# A nanobody against bacterial 8-oxo-dGTP diphosphatase

The starting design was a nanobody (VHH) modelled against a largely loop-built surface of a bacterial 8-oxo-dGTP diphosphatase. Every structure and effect described here came from prediction and computed scoring of the interface, and none was confirmed by experiment.

Target sequence: MNRVVRVVAAVIERDGLYLITQRRKTAVLPLLWEFPGGKVEEGETDQDAVRREVMHRLGTTVHCGRLLNFVNHPYEHYTVDLYLYECKLPEGIEPRNLAVQDFRWVKSGDFEGYSFTPADEASMSALLGEKLPPKA

Starting nanobody sequence: EVQLVESGGGLVQPGGSLTLSCAASGFTFSNLAMAWYRQAPGKKRELVAYISTKGSTRYMKSVKGRFTISRDNAKNSVYLQMNSLRAEDTAVYYCAALDFEKDTAYWGQGTLVTVSS

Predicted structure:
Amino acid sequence: MNRVVRVVAAVIERDGLYLITQRRKTAVLPLLWEFPGGKVEEGETDQDAVRREVMHRLGTTVHCGRLLNFVNHPYEHYTVDLYLYECKLPEGIEPRNLAVQDFRWVKSGDFEGYSFTPADEASMSALLGEKLPPKA
Amino acid sequence: EVQLVESGGGLVQPGGSLTLSCAASGFTFSNLAMAWYRQAPGKKRELVAYISTKGSTRYMKSVKGRFTISRDNAKNSVYLQMNSLRAEDTAVYYCAALDFEKDTAYWGQGTLVTVSS
């Protein structure tokens, strides 16, 4: 039986650009790109998990808004339930690299230049309308 | 100890072909997904191809149709067949083993592929 892991991610858009983060070299799915986020911990709301994960990775608060998308994605030994939330950075705040390999502000038309995790790739078509960004 | 040893790199002309091999030891090979990454001079390391424990594959856009990843569980090996090579494919190629249970990636030492006249 595959266990299910609840994962949240922040879709942070600013001036037509999306904030994406790169997984560390030592993690599974190394060096692939994803929206910043992580696993929801026991006793935590989705919004609390989004804020905690963005603070840990990028050193900033976010205003977490509505749910944009949900994807169930099976991996080798577990299934990820990925919840994507619309988020905004406070005015005048810039992210810092605290716990990711790298981060970038990227327009959706340039996503094809990045290799996303399978779960994030699956979520993108619904997030950005009917047309997919090119696959990696 | 998990050990991954790449081989098969070398100098090749544009349009040529090479096969890279990665021999694995120190783990149950059939339990881990495998991947090839590359790092070109002055560039960051990037995923080239991925193969799951069940044989599902995924490729970066620029190599799809030219490169093929495969695995042979009996020989504890993963391969990258590279066809129609271009100068932009010049890089050190790294084998990686992906352990989803431990959230850990293991790396080989790399093998250099140079595509030049």
């Amino acid at each position: 039986m595959n266990r299910v892991v609840r994962v949240v991610a922040a879709v942070i858009e600013r001036d037509g650009l999306y904030l994406i983060t790169q997984r560390r070299k030592t993690a599974v799915l190394p060096l692939l790109w994803e929206f910043p986020g992580g696993k929801v911990e026991e006793g935590e709301t989705d919004q609390d998990a989004v804020r905690r994960e963005v603070m840990h990775r990028l050193g900033t608060t976010v205003h977490c808004g509505r749910l944009l998308n949900f994807v169930n994605h099976p991996y080798e030994h577990y299934t990820v339930d990925l919840y994507l939330y619309e988020c905004k950075l406070p005015e005048g705040i810039e992210p810092r690299n605290l716990a990711v390999q790298d981060f970038r502000w990227v327009k959706s038309g340039d996503f094809e230049g990045y290799s996303f995790t399978p779960a994030d790739e699956a979520s993108m078509s619904a997030l950005l309308g009917e047309k997919l960004p090119p696959k990696a | 100890e998990v050990q991954l040893v790449e081989s098969g790199g070398g100098l090749v002309q544009p349009g040529g072909s090479l096969t890279l091999s990665c021999a694995a030891s120190g783990f149950t090979f059939s339990n881990l997904a495998m991947a090839w990454y590359r790092q070109a001079p002055g560039k960051k390391r990037e995923l080239v191809a991925y193969i799951s424990t069940k044989g599902s594959t995924r490729y970066m856009k620029s190599v799809k149709g030219r490169f093929t990843i495969s695995r042979d569980n009996a020989k504890n090996s993963v391969y990258l067949q590279m066809n129609s090579l271009r100068a932009e494919d010049t890089a050190v190629y790294y084998c990686a083993a992906l352990d989803f249970e431990k959230d850990t990636a293991y790396w080989g030492q790399g093998t250099l592929v140079t595509v030049s006249s």

Residues are numbered sequentially along each chain, without an antibody numbering scheme, and all substitutions were in the binder.

The nanobody used both its framework and its complementarity-determining regions (CDRs). Framework residues Y37, R45, L47 and W107, together with much of CDR3, lay against the target's K25 to L32 stretch, whose later residues are nonpolar. Binder F100 reached from there to a second target loop, Y75 to Y78, where Y50 and T53 of CDR2 hydrogen-bonded to target E76. Salt bridges joined binder K44, R58, K61 and D103 to target D102, E121, E112 and R23, respectively.

Each mutant was compared with its parent, the best design up to that point.

## 1. R58S

In CDR2, R58 formed a salt bridge with target E121 and a hydrogen bond to the backbone of target F116. The serine mutant was inferior by the score, and arginine stayed. S58 made no steady contact with the target, probably because it was too short to reach either partner and had no charge to attract the glutamate.

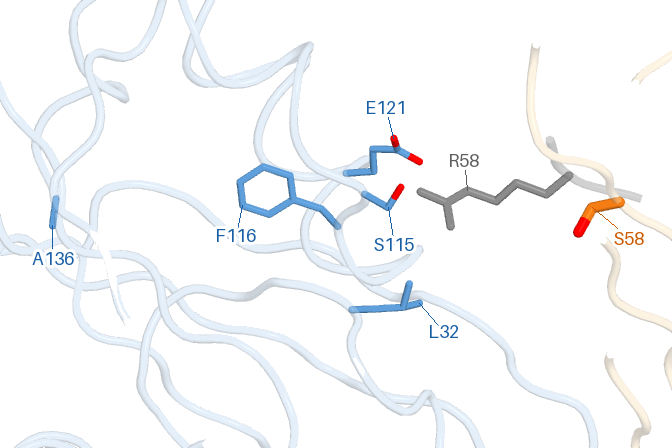
R58S near target L32, S115, F116 and E121, with the old side chain in gray, the new one in orange and target residues in blue. Throughout, dashed lines are the polar contacts of just the one model drawn; some don't hold up in repeat predictions, and the text doesn't count them.

## 2. A33G

A33 of CDR1 only grazed target E76. The calculation favored glycine here, and the mutant became the parent. G33 had no lasting contact with the target, so contacts did not explain the gain. Removing the methyl group may have eased crowding near E76 or let the binder's backbone adjust.

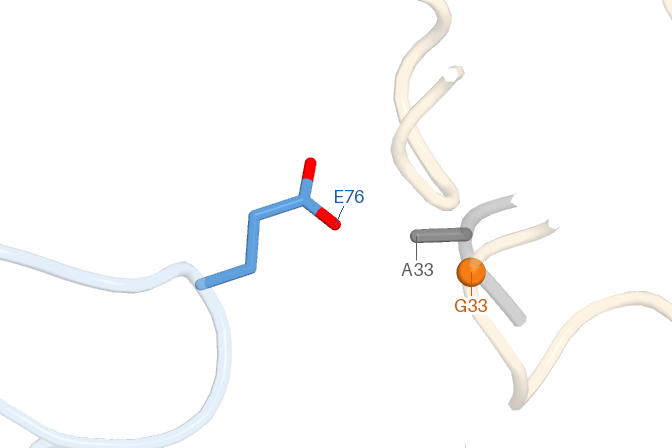
A33G beside target E76.

## 3. L98Y

Tyrosine replaced L98, a CDR3 residue that rested against target P30. This mutant was superior by the score and was carried forward with A33G. Y98 kept the contact with P30 and extended to target V28 and L29. Its broad ring plausibly covered this nonpolar stretch better, and aromatic faces generally pair well with proline.

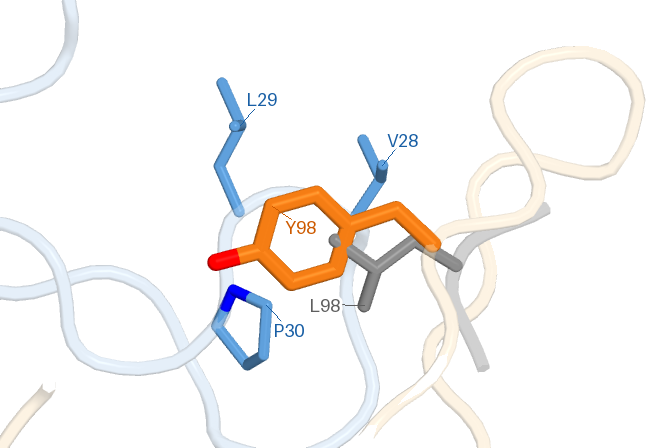
L98Y with target V28, L29 and P30.

## 4. T104R

T104 of CDR3, in marginal contact with target T26, A27 and V28, was changed to arginine. The mutant was about level with the parent by the score and was not adopted. R104 skimmed the same residues, none of which offered it an opposite charge.

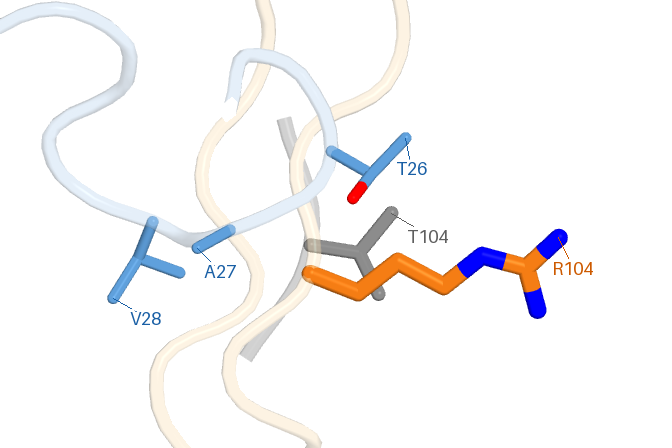
T104R alongside target T26, A27 and V28.

## 5. N31L

In CDR1, N31 lay just within reach of target H77. The calculation was essentially indifferent to leucine, so asparagine remained. L31 touched H77 just as lightly. Elsewhere, binder S52 gained packing against target E76 and binder K54 a backbone hydrogen bond to it, but these additions brought no evident advantage.

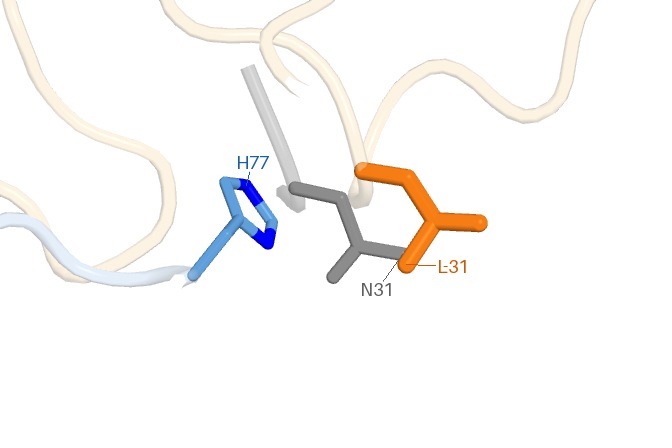
N31L near target H77.

## 6. T104M

Methionine was substituted for binder T104, at the fringe of target T26, A27 and V28. By the score, mutant and parent were comparable, and the parent was retained. M104 engaged these residues no more closely, suggesting that a flexible nonpolar chain found no pocket to fill there.

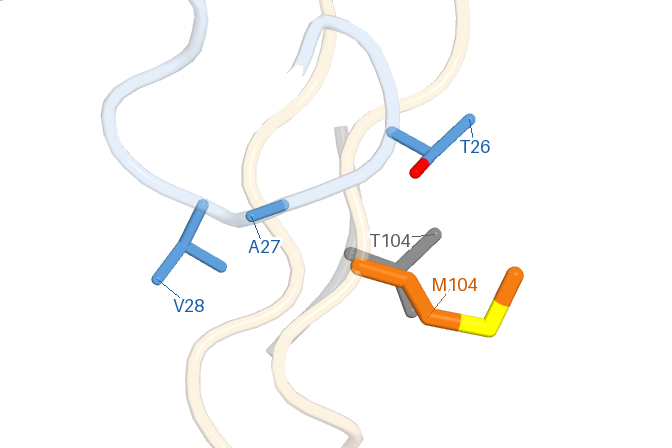
T104M next to target T26, A27 and V28.

## 7. F100W

F100 of CDR3 lay between the two target loops, against V28 and L29 of one and Y75, E76 and Y78 of the other. Tryptophan was favored by the calculation and joined A33G/L98Y in the parent.

W100 preserved those contacts, added packing against target H77 and hydrogen-bonded to target E76. An indole offers a larger surface than a phenyl ring and carries an NH donor. That combination probably suited a site where nonpolar and aromatic residues adjoined an acidic one.

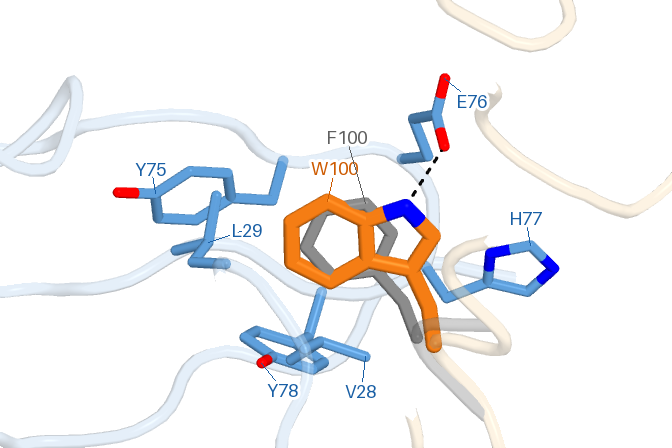
F100W among target V28, L29, Y75, E76, H77 and Y78.

## 8. G33N

In this parent, binder G33 made glancing contact with target E76. The asparagine mutant was far inferior by the score, and glycine was kept. N33 only brushed target E76 and H77, but its neighbors changed: binder Y50 lost its hydrogen bond to E76 and W100 its packing against that residue, while binder S52 gained a hydrogen bond to it. Since glycine had also outperformed alanine, a side chain here seemed to crowd the arrangement around the glutamate.

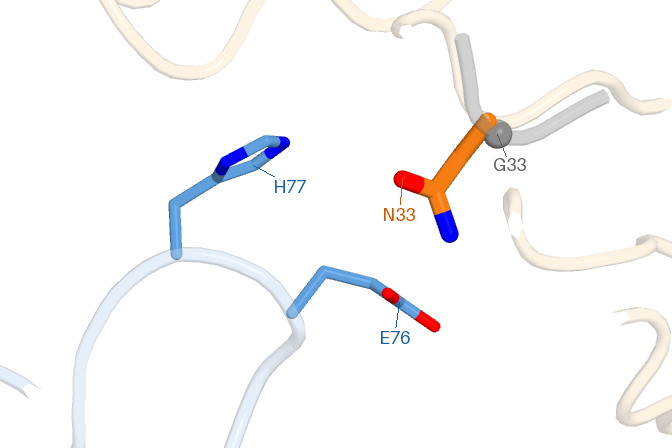
G33N with target E76 and H77.

## 9. T104W

Binder T104, still only skirting target T26, A27 and V28, was replaced with tryptophan. The calculation disfavored the substitution, and it was dropped. W104 did pack against T26, so the contacts gave no clear cause. A position that tolerated flexible arginine and methionine may have accommodated a bulky, rigid ring less easily.

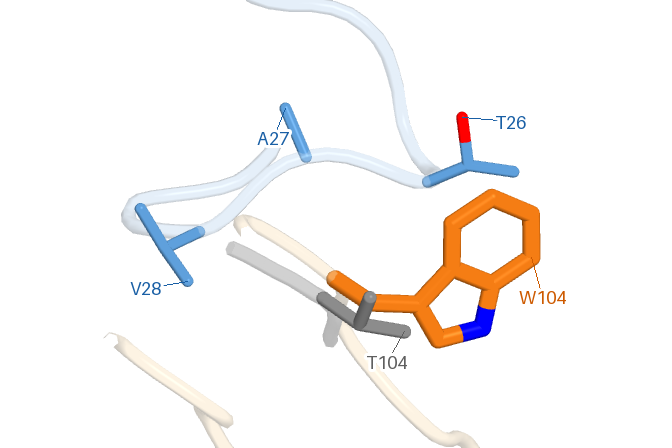
T104W beside target T26, A27 and V28.

## 10. E101D

E101 of CDR3, which touched target H77 only lightly in this parent, was shortened to aspartate. The result was roughly a tie by the score, and glutamate stayed. D101 retained the charge and the faint contact, consistent with a peripheral role. The salt bridge between binder K61 and target E112 disappeared without apparent net cost.

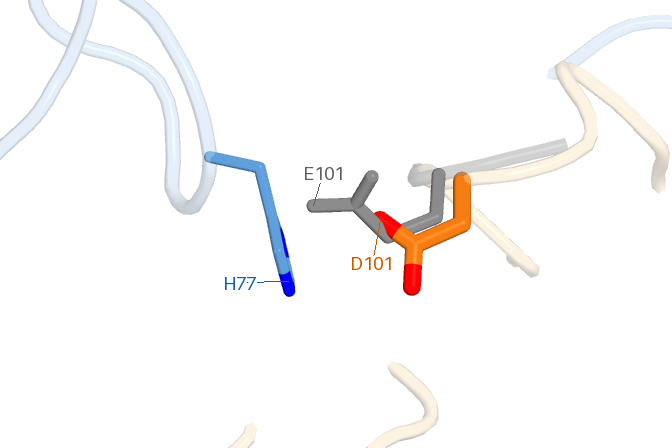
E101D near target H77.

## 11. Y98L

Binder Y98, now lying against target L29 and P30, was returned to leucine. The reversion was inferior by the score and was discarded. L98 reached only P30, and binder W100 lost its packing against target E76. The wider coverage of tyrosine thus appeared to matter with W100 present too, and may have helped to seat the indole.

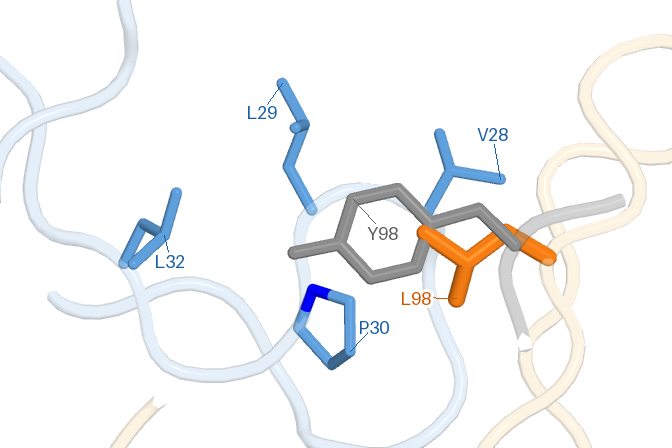
Y98L with target V28, L29, P30 and L32.

## 12. Y50K

Y50 of CDR2 hydrogen-bonded to target E76. Lysine in its place was strongly disfavored by the calculation, leaving the parent unchanged. Despite its positive charge, K50 formed no salt bridge with E76 and lay against target L29 instead. The likely costs were the lost hydrogen bond and a charged group brought near a nonpolar surface.

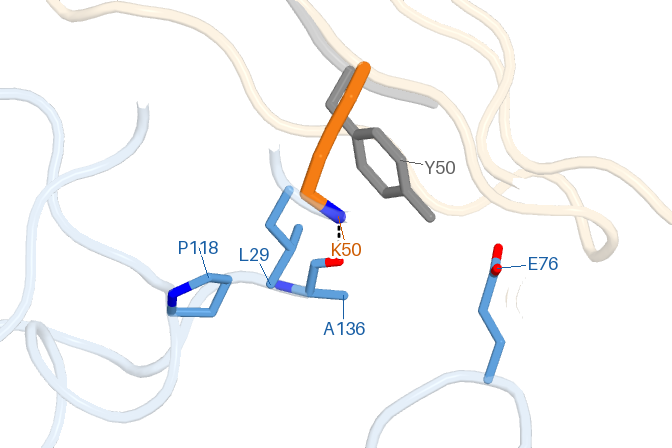
Y50K among target L29, E76, P118 and A136.

## 13. Y98V

Valine was substituted for binder Y98, which covered target L29 and P30. The parent was superior by the score and was retained. V98 packed only against target V28; its short, branched side chain presumably could not span the surface that the ring had occupied.

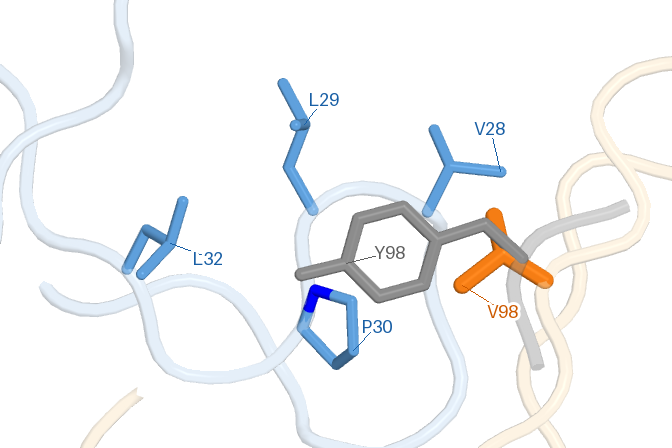
Y98V near target V28, L29, P30 and L32.

## 14. Y98F

This substitution removed only the hydroxyl from binder Y98, the residue resting on target L29 and P30. Phenylalanine was disfavored by the calculation, so tyrosine remained. F98 contacted target V28, L29 and P30, and lost coverage therefore did not account for the result. The hydroxyl may have aided solvation or positioned the ring, although no hydrogen bond from it to the target was seen.

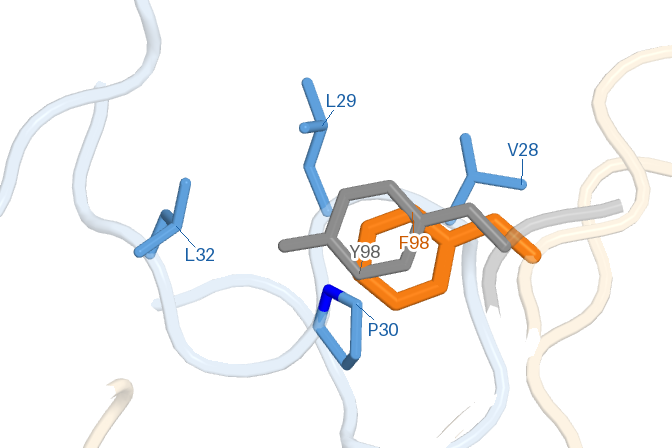
Y98F alongside target V28, L29, P30 and L32.

## 15. T53R

T53 of CDR2 packed against target E76 and hydrogen-bonded to it through the binder's backbone. By the score, the arginine mutant was greatly inferior, and it was set aside. Yet R53 kept both interactions and added a salt bridge with E76, a hydrogen bond to that residue's backbone and packing against target H77.

These contacts did not explain the loss. Confining a long, charged side chain and stripping away its water may have cost more than the new interactions returned.

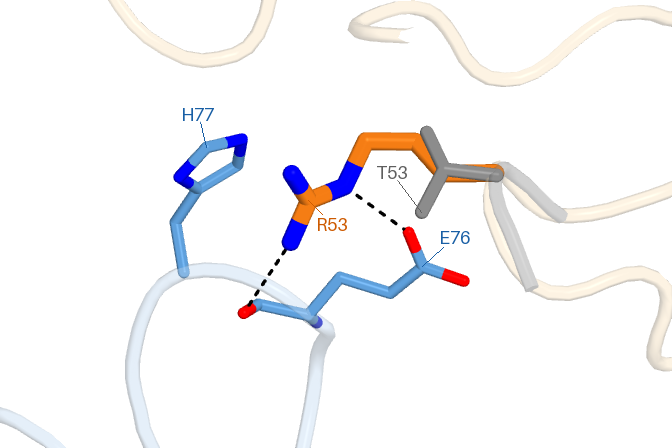
T53R with target E76 and H77.

## 16. W100V

Binder W100 spanned target V28, L29 and Y75 to Y78, with a hydrogen bond to E76. The calculation heavily disfavored valine, and tryptophan was kept. V100 touched only target H77 and Y78. Binder Y50 also lost its hydrogen bond to target E76, while binder S52 gained one. The small side chain apparently could neither bridge the two loops nor maintain the arrangement around the glutamate.

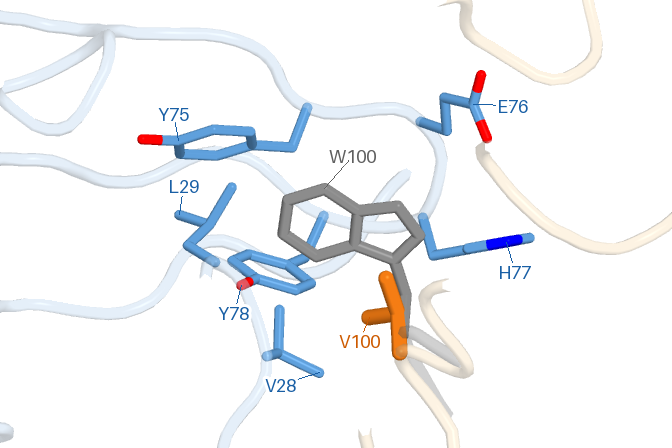
W100V among target V28, L29, Y75, E76, H77 and Y78.

## 17. S52F

S52 of CDR2, which sat against target E76, was enlarged to phenylalanine. This mutant proved far inferior by the score and was not adopted. F52 still packed against E76, so the contacts left the result unexplained. A large nonpolar ring may have crowded the carboxylate or shielded it from water without offering a hydrogen bond.

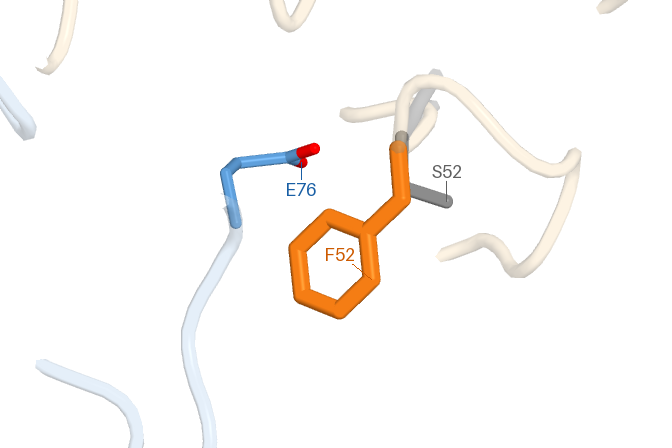
S52F beside target E76.

## The final design and what the target wants

The best design was A33G/L98Y/F100W. It was far superior to the starting nanobody by the score, and its interface was predicted with moderate confidence.

Final nanobody sequence: EVQLVESGGGLVQPGGSLTLSCAASGFTFSNLGMAWYRQAPGKKRELVAYISTKGSTRYMKSVKGRFTISRDNAKNSVYLQMNSLRAEDTAVYYCAAYDWEKDTAYWGQGTLVTVSS

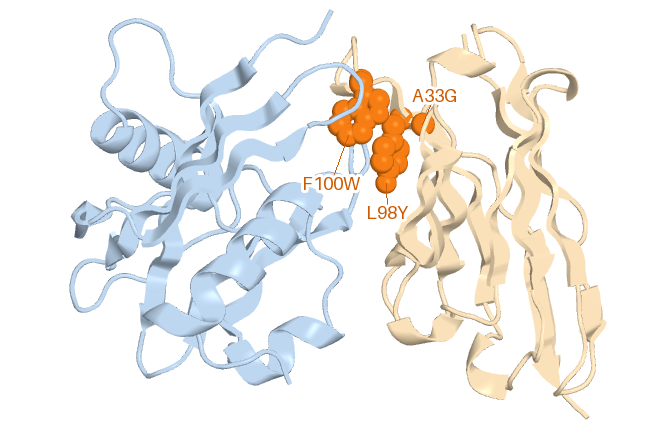
The whole final complex, with the target in pale blue, the binder in pale orange and the substitutions A33G/L98Y/F100W marked by orange spheres.

The predictions favored large aromatic residues with a polar group in CDR3. Tyrosine at binder position 98 covered target L29 and P30 and was preferred to leucine, valine and even phenylalanine. Tryptophan at position 100 linked the two target loops and hydrogen-bonded to target E76. Around that glutamate, the preferred binder residues were glycine at 33, a hydrogen-bonding tyrosine at 50, and small polar side chains at 52 and 53. Farther out, arginine at 58, paired with target E121, was favored over serine.

Binder Y37, R45, L47, D103, A105 and W107 held the target's R23 to L32 region in both the starting and final models, and binder K44 and K61 supplied salt bridges, but none of these positions was varied. Binder positions 31, 101 and 104 tolerated some change without gain.

The predictions argued against shrinking the binder's rings at 98 and 100, adding bulk at 33 or 52, and placing tryptophan at 104. They also disfavored lysine at 50 and arginine at 53, despite the neighboring negative charge: target E76 appeared best served by neutral hydrogen-bond donors and enough room.